# Reading a Nanobody Interface, Mutant by Mutant

The target is PTS glucose transporter subunit IIA from Flaviflexus.

Target sequence: MNFYSPIAGTVLGLESVPDPVFSSLMLGPGCAIDPSETGVMTVLSPCDGEVTSVRSHAVVVSSCLVHAGIDTHKSDALTALVKEGDQVSVGTPLITVDLDRLGDLESMVVVTFPQKRTNAWNQGVAPGAQVTAGDLLGKLD

Starting nanobody, numbered sequentially along its chain: QVQLQESGGGLVQPGGSLRLSCAASGTITKDTSLGWYRQAPGKERELVASIYRDILNVYAESVEGRFTISRDNVKNTLYLQMNSLKPEDTAMYYCRDYNRNSWGQGTQVTVSS

Modelled complex:
Amino acid sequence: MNFYSPIAGTVLGLESVPDPVFSSLMLGPGCAIDPSETGVMTVLSPCDGEVTSVRSHAVVVSSCLVHAGIDTHKSDALTALVKEGDQVSVGTPLITVDLDRLGDLESMVVVTFPQKRTNAWNQGVAPGAQVTAGDLLGKLD
Amino acid sequence: QVQLQESGGGLVQPGGSLRLSCAASGTITKDTSLGWYRQAPGKERELVASIYRDILNVYAESVEGRFTISRDNVKNTLYLQMNSLKPEDTAMYYCRDYNRNSWGQGTQVTVSS
């Protein structure tokens, strides 16, 4: 099953995320994207599926956690655009982030698969590569 | 700094059940992320189950359907209910508070006939 970038930016490995929740793989394998966007960023769904959990800064679509920023549960700069039970497709807007209002909080978007083993994720783009929203990131076995 | 203390380990037959507890000296809230790890002799410490704030729970594939993680924020306690135990579940079990980067001392679980 293929998964696509939620934003434009630079791909990072989870080991580069400054939060042990992500870097220790507590929330499964995946990657992060450091945004190249400015102003108001729209975080898009990386896959088709049902929205099963929603917070202003995090949305779960099927088996995929899409998490905008680090420690951003503390911020009012983020707005969810979907509700639990919604059916979404690749490219459906999930979250807006006002990058000018995040202050010193990290803005990277993290995409992980909490219920999957580390080797189930096959990243199709090397860390350091540039992507645009909708580019293929990788696939789950 | 938060002190974490595990309890509830012991010797159990294959197919049996145990409930582990992890008492925290500090407050646990809906924003606290917590986990259970285990380490068998000669192996690396591995994640067993975790709770990410109030958003979701995560399980290792080897324990999914058999183990249940939960917490009581009033009692500041993390739990691991372990059912259908197997010899390969034998390990020292540790709890972790990710927000405070704290570990417990561990409790031994031994599954043997």
């Amino acid at each position: 099953m293929n998964f696509y970038s939620p934003i434009a930016g630079t791909v990072l490995g989870l080991e580069s995320v400054p939060d042990p929740v992500f870097s220790s793989l507590m929330l499964g394998p995946g990657c992060a994207i450091d945004p190249s966007e400015t102003g108001v960023m729209t975080v898009l769904s990386p896959c088709d599926g049902e929205v099963t959990s929603v917070r202003s800064h995090a949305v779960v679509v099927s088996s995929c956690l899409v998490h905008a920023g680090i420690d951003t549960h503390k911020s009012d700069a983020l707005t969810a655009l979907v509700k639990e039970g919604d059916q979404v497709s690749v490219g459906t807007p999930l979250i807006t982030v006002d990058l000018d209002r995040l202050g010193d909080l990290e803005s990277m978007v993290v995409v992980t698969f909490p219920q999957k083993r580390t080797n189930a994720w096959n990243q199709g783009v090397a860390p350091g590569a540039q992507v645009t929203a909708g580019d293929l990131l990788g696939k789950l076995d | 700094q938060v002190q974490l203390q595990e309890s509830g380990g012991g010797l159990v037959q294959p197919g049996g059940s145990l409930r582990l507890s992890c008492a925290a000296s500090g407050t646990i809230t809906k924003d606290t992320s917590l986990g259970w790890y285990r380490q068998a002799p000669g192996k690396e410490r591995e994640l067993v189950a975790s709770i990410y704030r109030d958003i979701l729970n995560v399980y290792a594939e080897s324990v999914e359907g058999r183990f249940t993680i939960s917490r009581d924020n009033v009692k500041n306690t993390l739990y691991l209910q372990m059912n259908s135990l197997k010899p390969e579940d034998t390990a020292m079990y540790y709890c972790r508070d990710y927000n405070r980067n704290s570990w417990g001392q561990g409790t031994q679980v031994t599954v043997s006939s």

All structures and outcomes here are computational predictions, and none comes from an experiment.

## The loops facing target Arg55

Problem: What does S33A/D54G do to the starting binder?

Solution: It brings a large predicted loss, with no reliable binding pose. Binder Ser33 only grazes target Val21 and Met26, whereas binder Asp54 makes a salt bridge and a backbone hydrogen bond to target Arg55. Removing that charge is the likelier cause, though neither mutation is isolated.

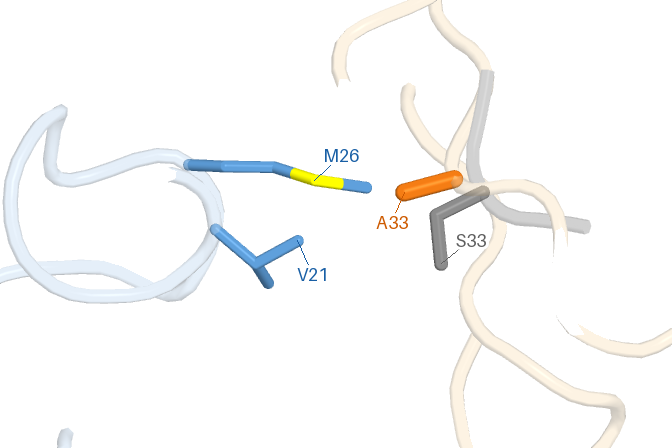
S33A beside target Val21 and Met26, with the old side chain gray, the new one orange and target residues blue. These views use one predicted model apiece and draw its polar contacts as dashes; a bond that most other predictions lack is treated as absent in the text.

Problem: How does S33E/D54S fare at the same positions?

Solution: The calculation strongly disfavors it, again finding no dependable pose. A new acid at binder position 33 apparently cannot replace the one facing target Arg55.

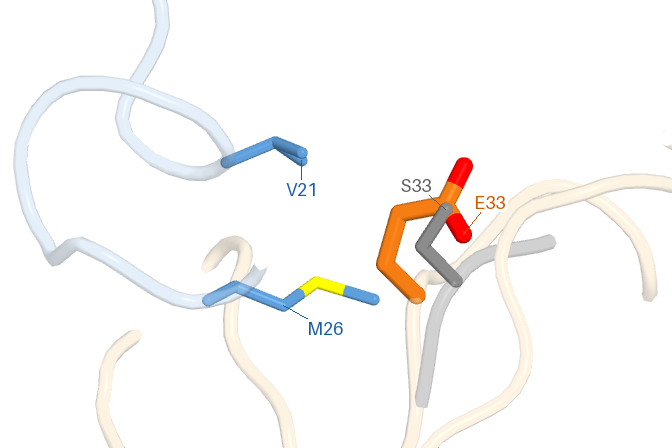
S33E beside target Val21 and Met26.

Problem: What follows from reversing a charge with R53E?

Solution: A predicted gain makes this mutant the current lead. Binder Arg53 hydrogen-bonds to target His57, His67 and His73; glutamate keeps the His57 bond and forms a salt bridge with target Arg55, whose positive charge probably suits an acidic neighbor.

Binder Asp31 also gains a bridge to that arginine, and binder Ile55 a backbone hydrogen bond to target Ser53. In exchange, binder Asp54 loses its backbone bond, and the positive binder Lys30 now lies near target Arg55.

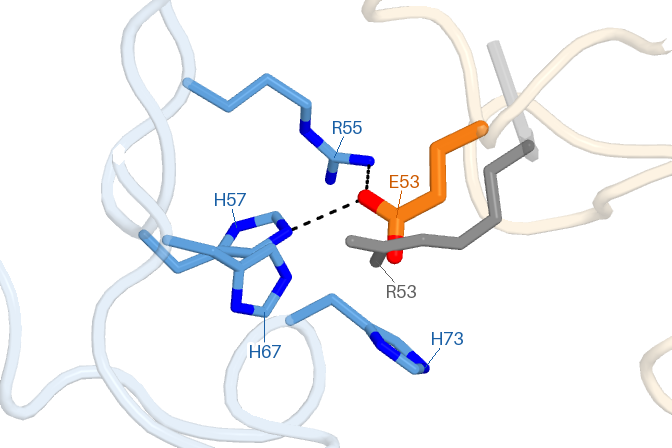
R53E with target Arg55, His57, His67 and His73.

## CDR2, from the target's histidines to its Pro114

Problem: How does K30Y/I51L/L56F compare with the current lead?

Solution: It is heavily disfavored and cannot be placed with confidence. In the lead, binder Lys30 contacts target Arg55, including through a backbone hydrogen bond, while binder Ile51 brushes target Met26 and binder Leu56 rests on target Pro114. The new rings may crowd the interface, but the effects cannot be separated.

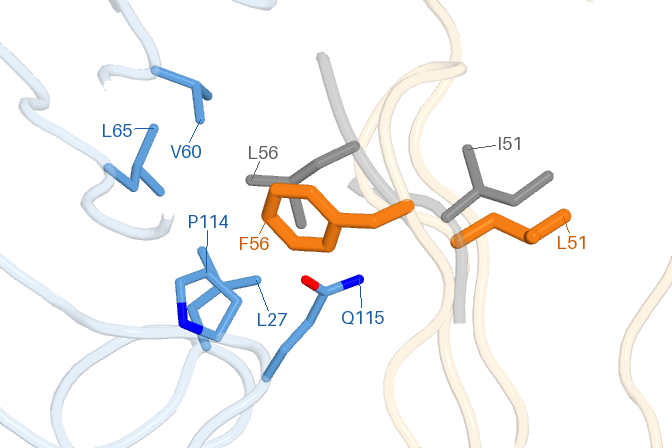
L56F and I51L near target Leu27, Val60, Leu65 and Pro114.

Problem: What happens with E53H?

Solution: The result is a predicted loss. Histidine leans on target His73 but gives up the bridge to target Arg55 and the bond to target His57. The contacts recently gained by binder Asp31 and Ile55 also vanish, suggesting that glutamate supports a wider network.

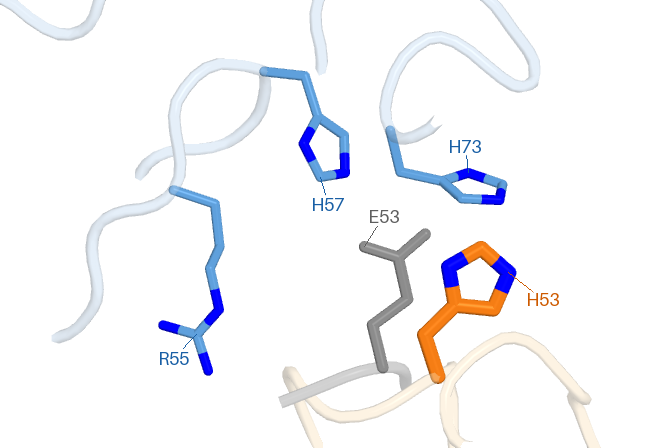
E53H with target Arg55, His57 and His73.

Problem: Where does Y52W/I55H/L56I take the design?

Solution: It suffers a large predicted loss and has no trustworthy pose. Binder Tyr52 lies against target Val21, Met26 and Leu27 and hydrogen-bonds to target His67, a setting that bulkier tryptophan may not fit. Changing binder Ile55, against target Arg55, or binder Leu56, against target Pro114, could also contribute.

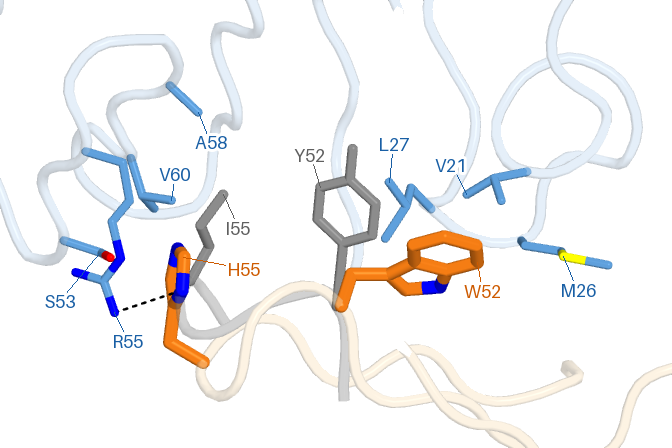
Y52W and I55H near target Val21, Met26, Leu27, Ser53 and Arg55.

Problem: What is the effect of I51V/L56Y/V58L?

Solution: The calculation strongly disfavors it. Binder position 51 still skims target Met26, and binder Tyr56, Leu58 and Tyr52 add contacts with target Val60, Leu27 and Leu65, respectively. However, backbone hydrogen bonds to target Ser53 and Gln115 disappear. Larger side chains may gain packing while pushing the backbone out of position.

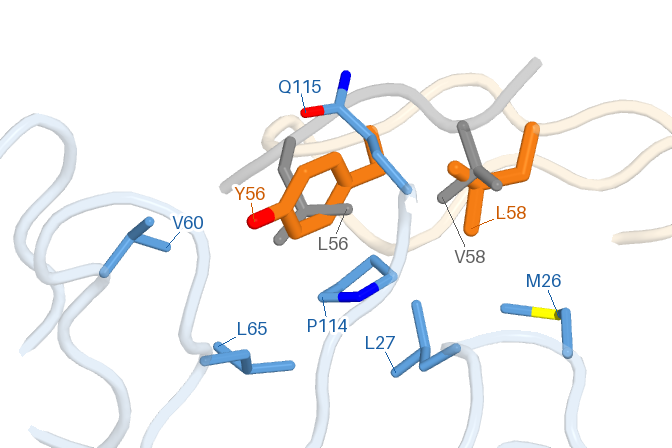
L56Y and V58L near target Leu27, Val60, Leu65 and Pro114.

## CDR3 and the far end of CDR2

Problem: How does V58S/Y98F fare?

Solution: This pair gives a predicted loss. Binder Phe98 keeps target Met26 and adds target Val21, but binder Ser58 only grazes target Pro114, where valine sits snugly. The lost nonpolar contact is a plausible cause.

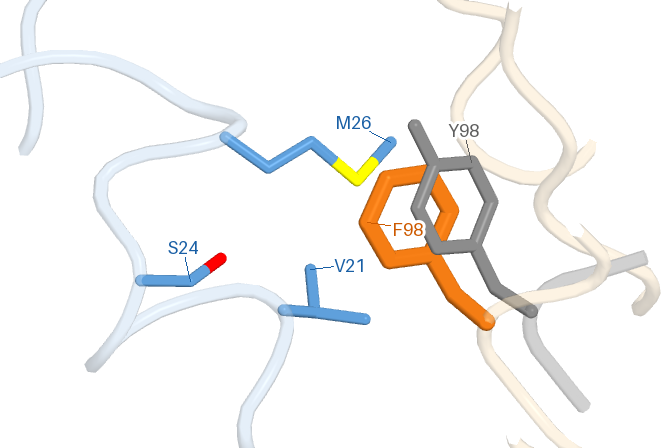
Y98F beside target Val21, Ser24 and Met26.

Problem: And what of N57T/Y98W?

Solution: It is favored by the calculation, and both mutations join R53E in the current lead. Binder Trp98 spreads across target Pro20, Val21 and Met26, where tyrosine covers only Met26. Binder position 57 loses its backbone bond to target Gln115. The broader ring may outweigh that loss, although neither mutation is tested alone.

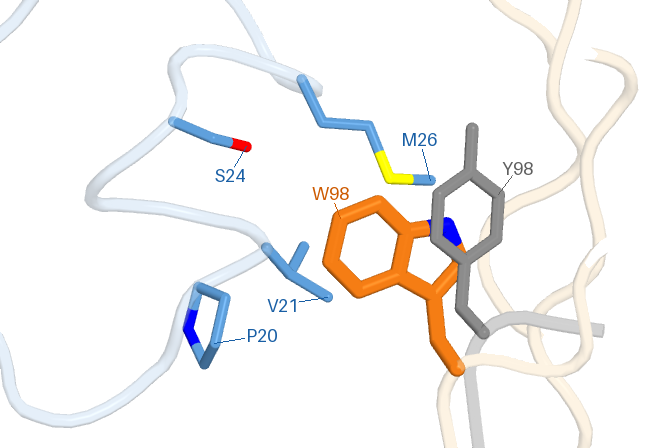
Y98W beside target Pro20, Val21, Ser24 and Met26.

Problem: What does V58S do by itself in this background?

Solution: The predicted loss is large. Serine again makes only glancing contact with target Pro114 and Gln115, and new packing elsewhere, on target Arg55 and Ser24, does not compensate. The proline ring probably needs a nonpolar partner.

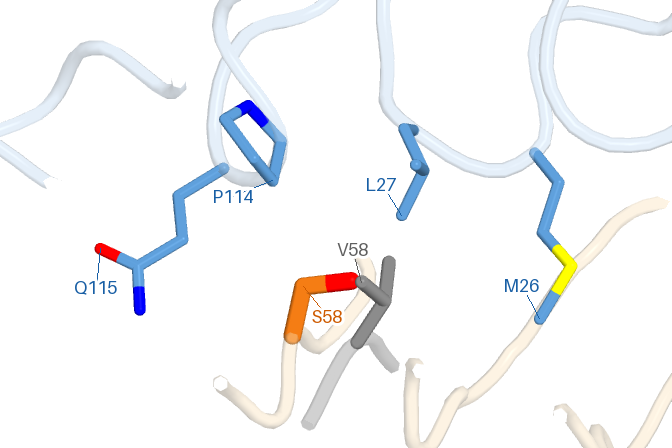
V58S near target Met26, Leu27, Pro114 and Gln115.

## The center of CDR2 and its surroundings

Problem: E53D keeps the charge and shortens the side chain by one carbon. What results?

Solution: It is strongly disfavored, leaving no reliable pose. Binder Glu53 reaches both target Arg55 and target His57, and aspartate may be too short to do so. Charge alone is evidently insufficient.

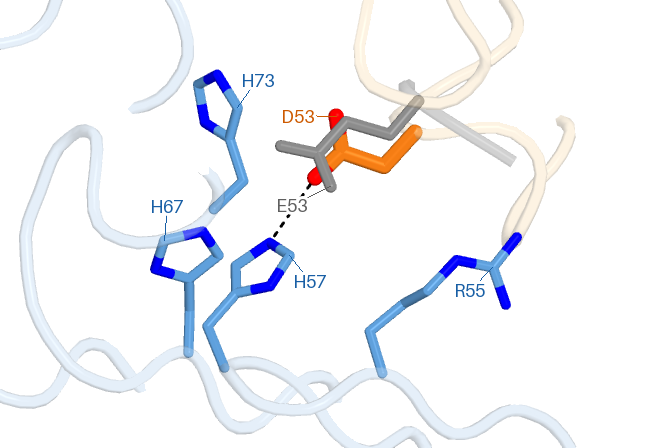
E53D with target Arg55, His57, His67 and His73.

Problem: How does L34F/L56V/R100S compare?

Solution: It yields a predicted gain, and all three mutations enter the current lead. Binder Val56 touches target Leu65 and Pro114 just as leucine does, while binder positions 34 and 100 make no consistent target contact before or after. The contacts do not explain this result.

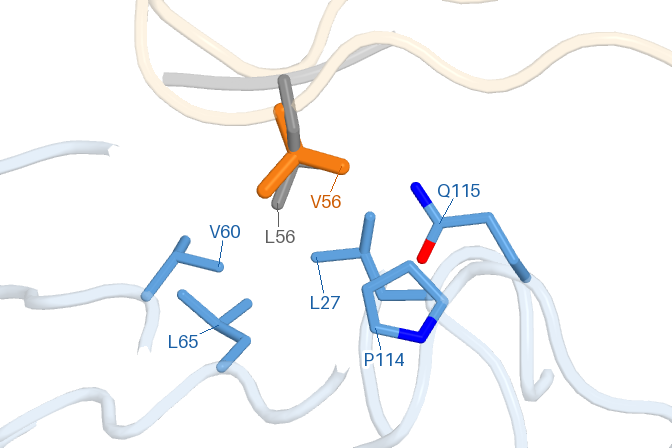
L56V near target Val60, Leu65 and Pro114.

Problem: What comes of Y52R/D54E/R96H?

Solution: A large predicted loss follows, without a credible pose. Binder position 52 trades a ring lying on target Val21 and Leu27 for a charge, which probably suits them poorly. Lengthening binder Asp54 may also disturb its bridge to target Arg55; binder Arg96 has only slight contact with target Met26 to lose.

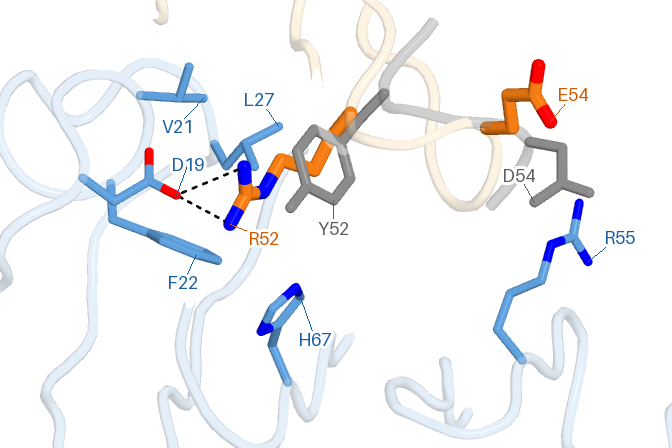
Y52R and D54E near target Val21, Leu27, Arg55 and His67.

Problem: Suppose the ring and the acid change places, as in Y52D/E53Y. What then?

Solution: The calculation heavily disfavors the exchange and cannot settle on a pose. Both matches are probably spoiled: the ring with target Val21, Leu27 and His67, and the acid with target Arg55 and His57.

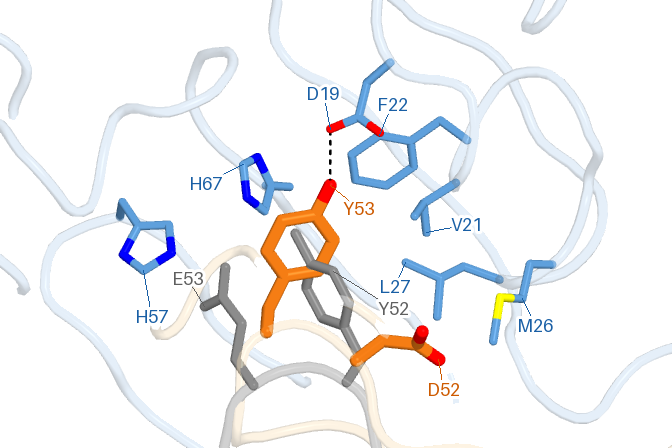
E53Y and Y52D near target Val21, Leu27, His57 and His67.

Problem: What does E53R/V56F/W98Y do?

Solution: It produces a large predicted loss, and its placement is uncertain. The two reversions remove an acid bridging to target Arg55 and shrink the ring covering target Val21, Met26 and Leu27. Binder Phe56 adds bulk where valine meets target Leu65 and Pro114. Any of these could contribute.

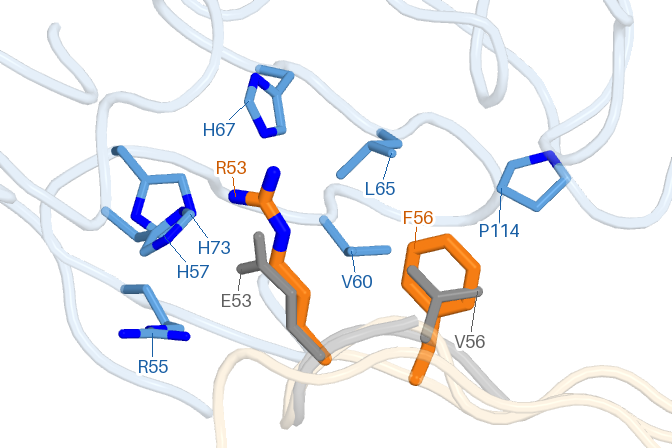
E53R and V56F, overlaid on the earlier design's pose, with target Arg55, His57, Leu65 and Pro114.

Problem: How does a different ring fare in Y52H?

Solution: It is strongly disfavored. Histidine still touches target Val21 and Leu27 and adds target Met26, but loses tyrosine's packing and hydrogen bond with target His67. Binder Glu53 now bonds to that histidine, and both it and binder Asp54 lose their bridges to target Arg55. Tyrosine thus seems to hold the neighboring charges in position.

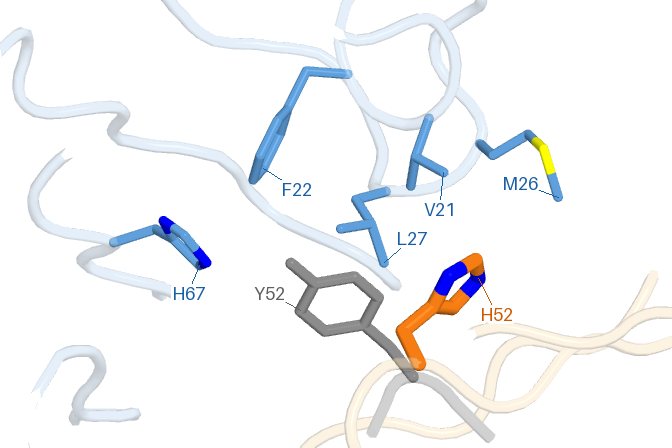
Y52H with target Val21, Met26, Leu27 and His67.

## The whole interface

The best design carries L34F/R53E/L56V/N57T/Y98W/R100S. It shows a large predicted gain over the start, and its interface is modelled with confidence.

Its sequence: QVQLQESGGGLVQPGGSLRLSCAASGTITKDTSFGWYRQAPGKERELVASIYEDIVTVYAESVEGRFTISRDNVKNTLYLQMNSLKPEDTAMYYCRDWNSNSWGQGTQVTVSS

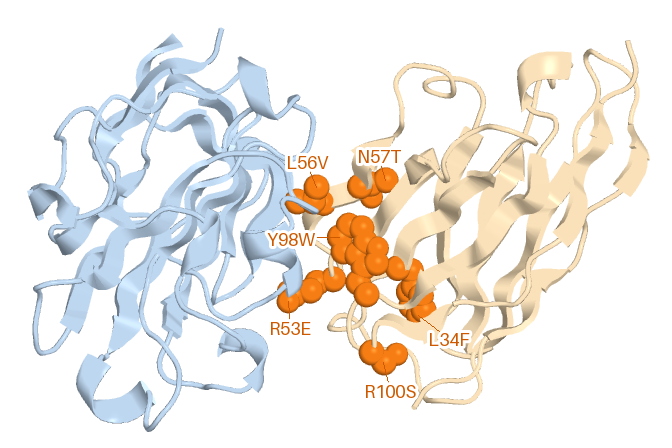
The final complex, with the target pale blue, the binder pale orange and side chains that differ from the start as orange spheres.

The predictions favor acids around target Arg55, supplied by binder Asp31, Glu53 and Asp54. At position 53, glutamate is preferred to arginine, histidine and aspartate, so reach appears to matter alongside charge. Next door, they favor binder Tyr52, which combines nonpolar packing with a hydrogen bond to target His67.

Against target Pro114, they favor compact nonpolar side chains, with firmer evidence for binder Val58 than for Val56. A broad ring at binder position 98 appears to suit target Val21, Met26 and Leu27, though its contribution is never isolated.

The calculations argue against replacing binder Tyr52, shortening Glu53 or putting serine at position 58. More tentatively, since the evidence comes from combined mutations, they discourage replacing binder Asp54 or placing an aromatic ring at position 56.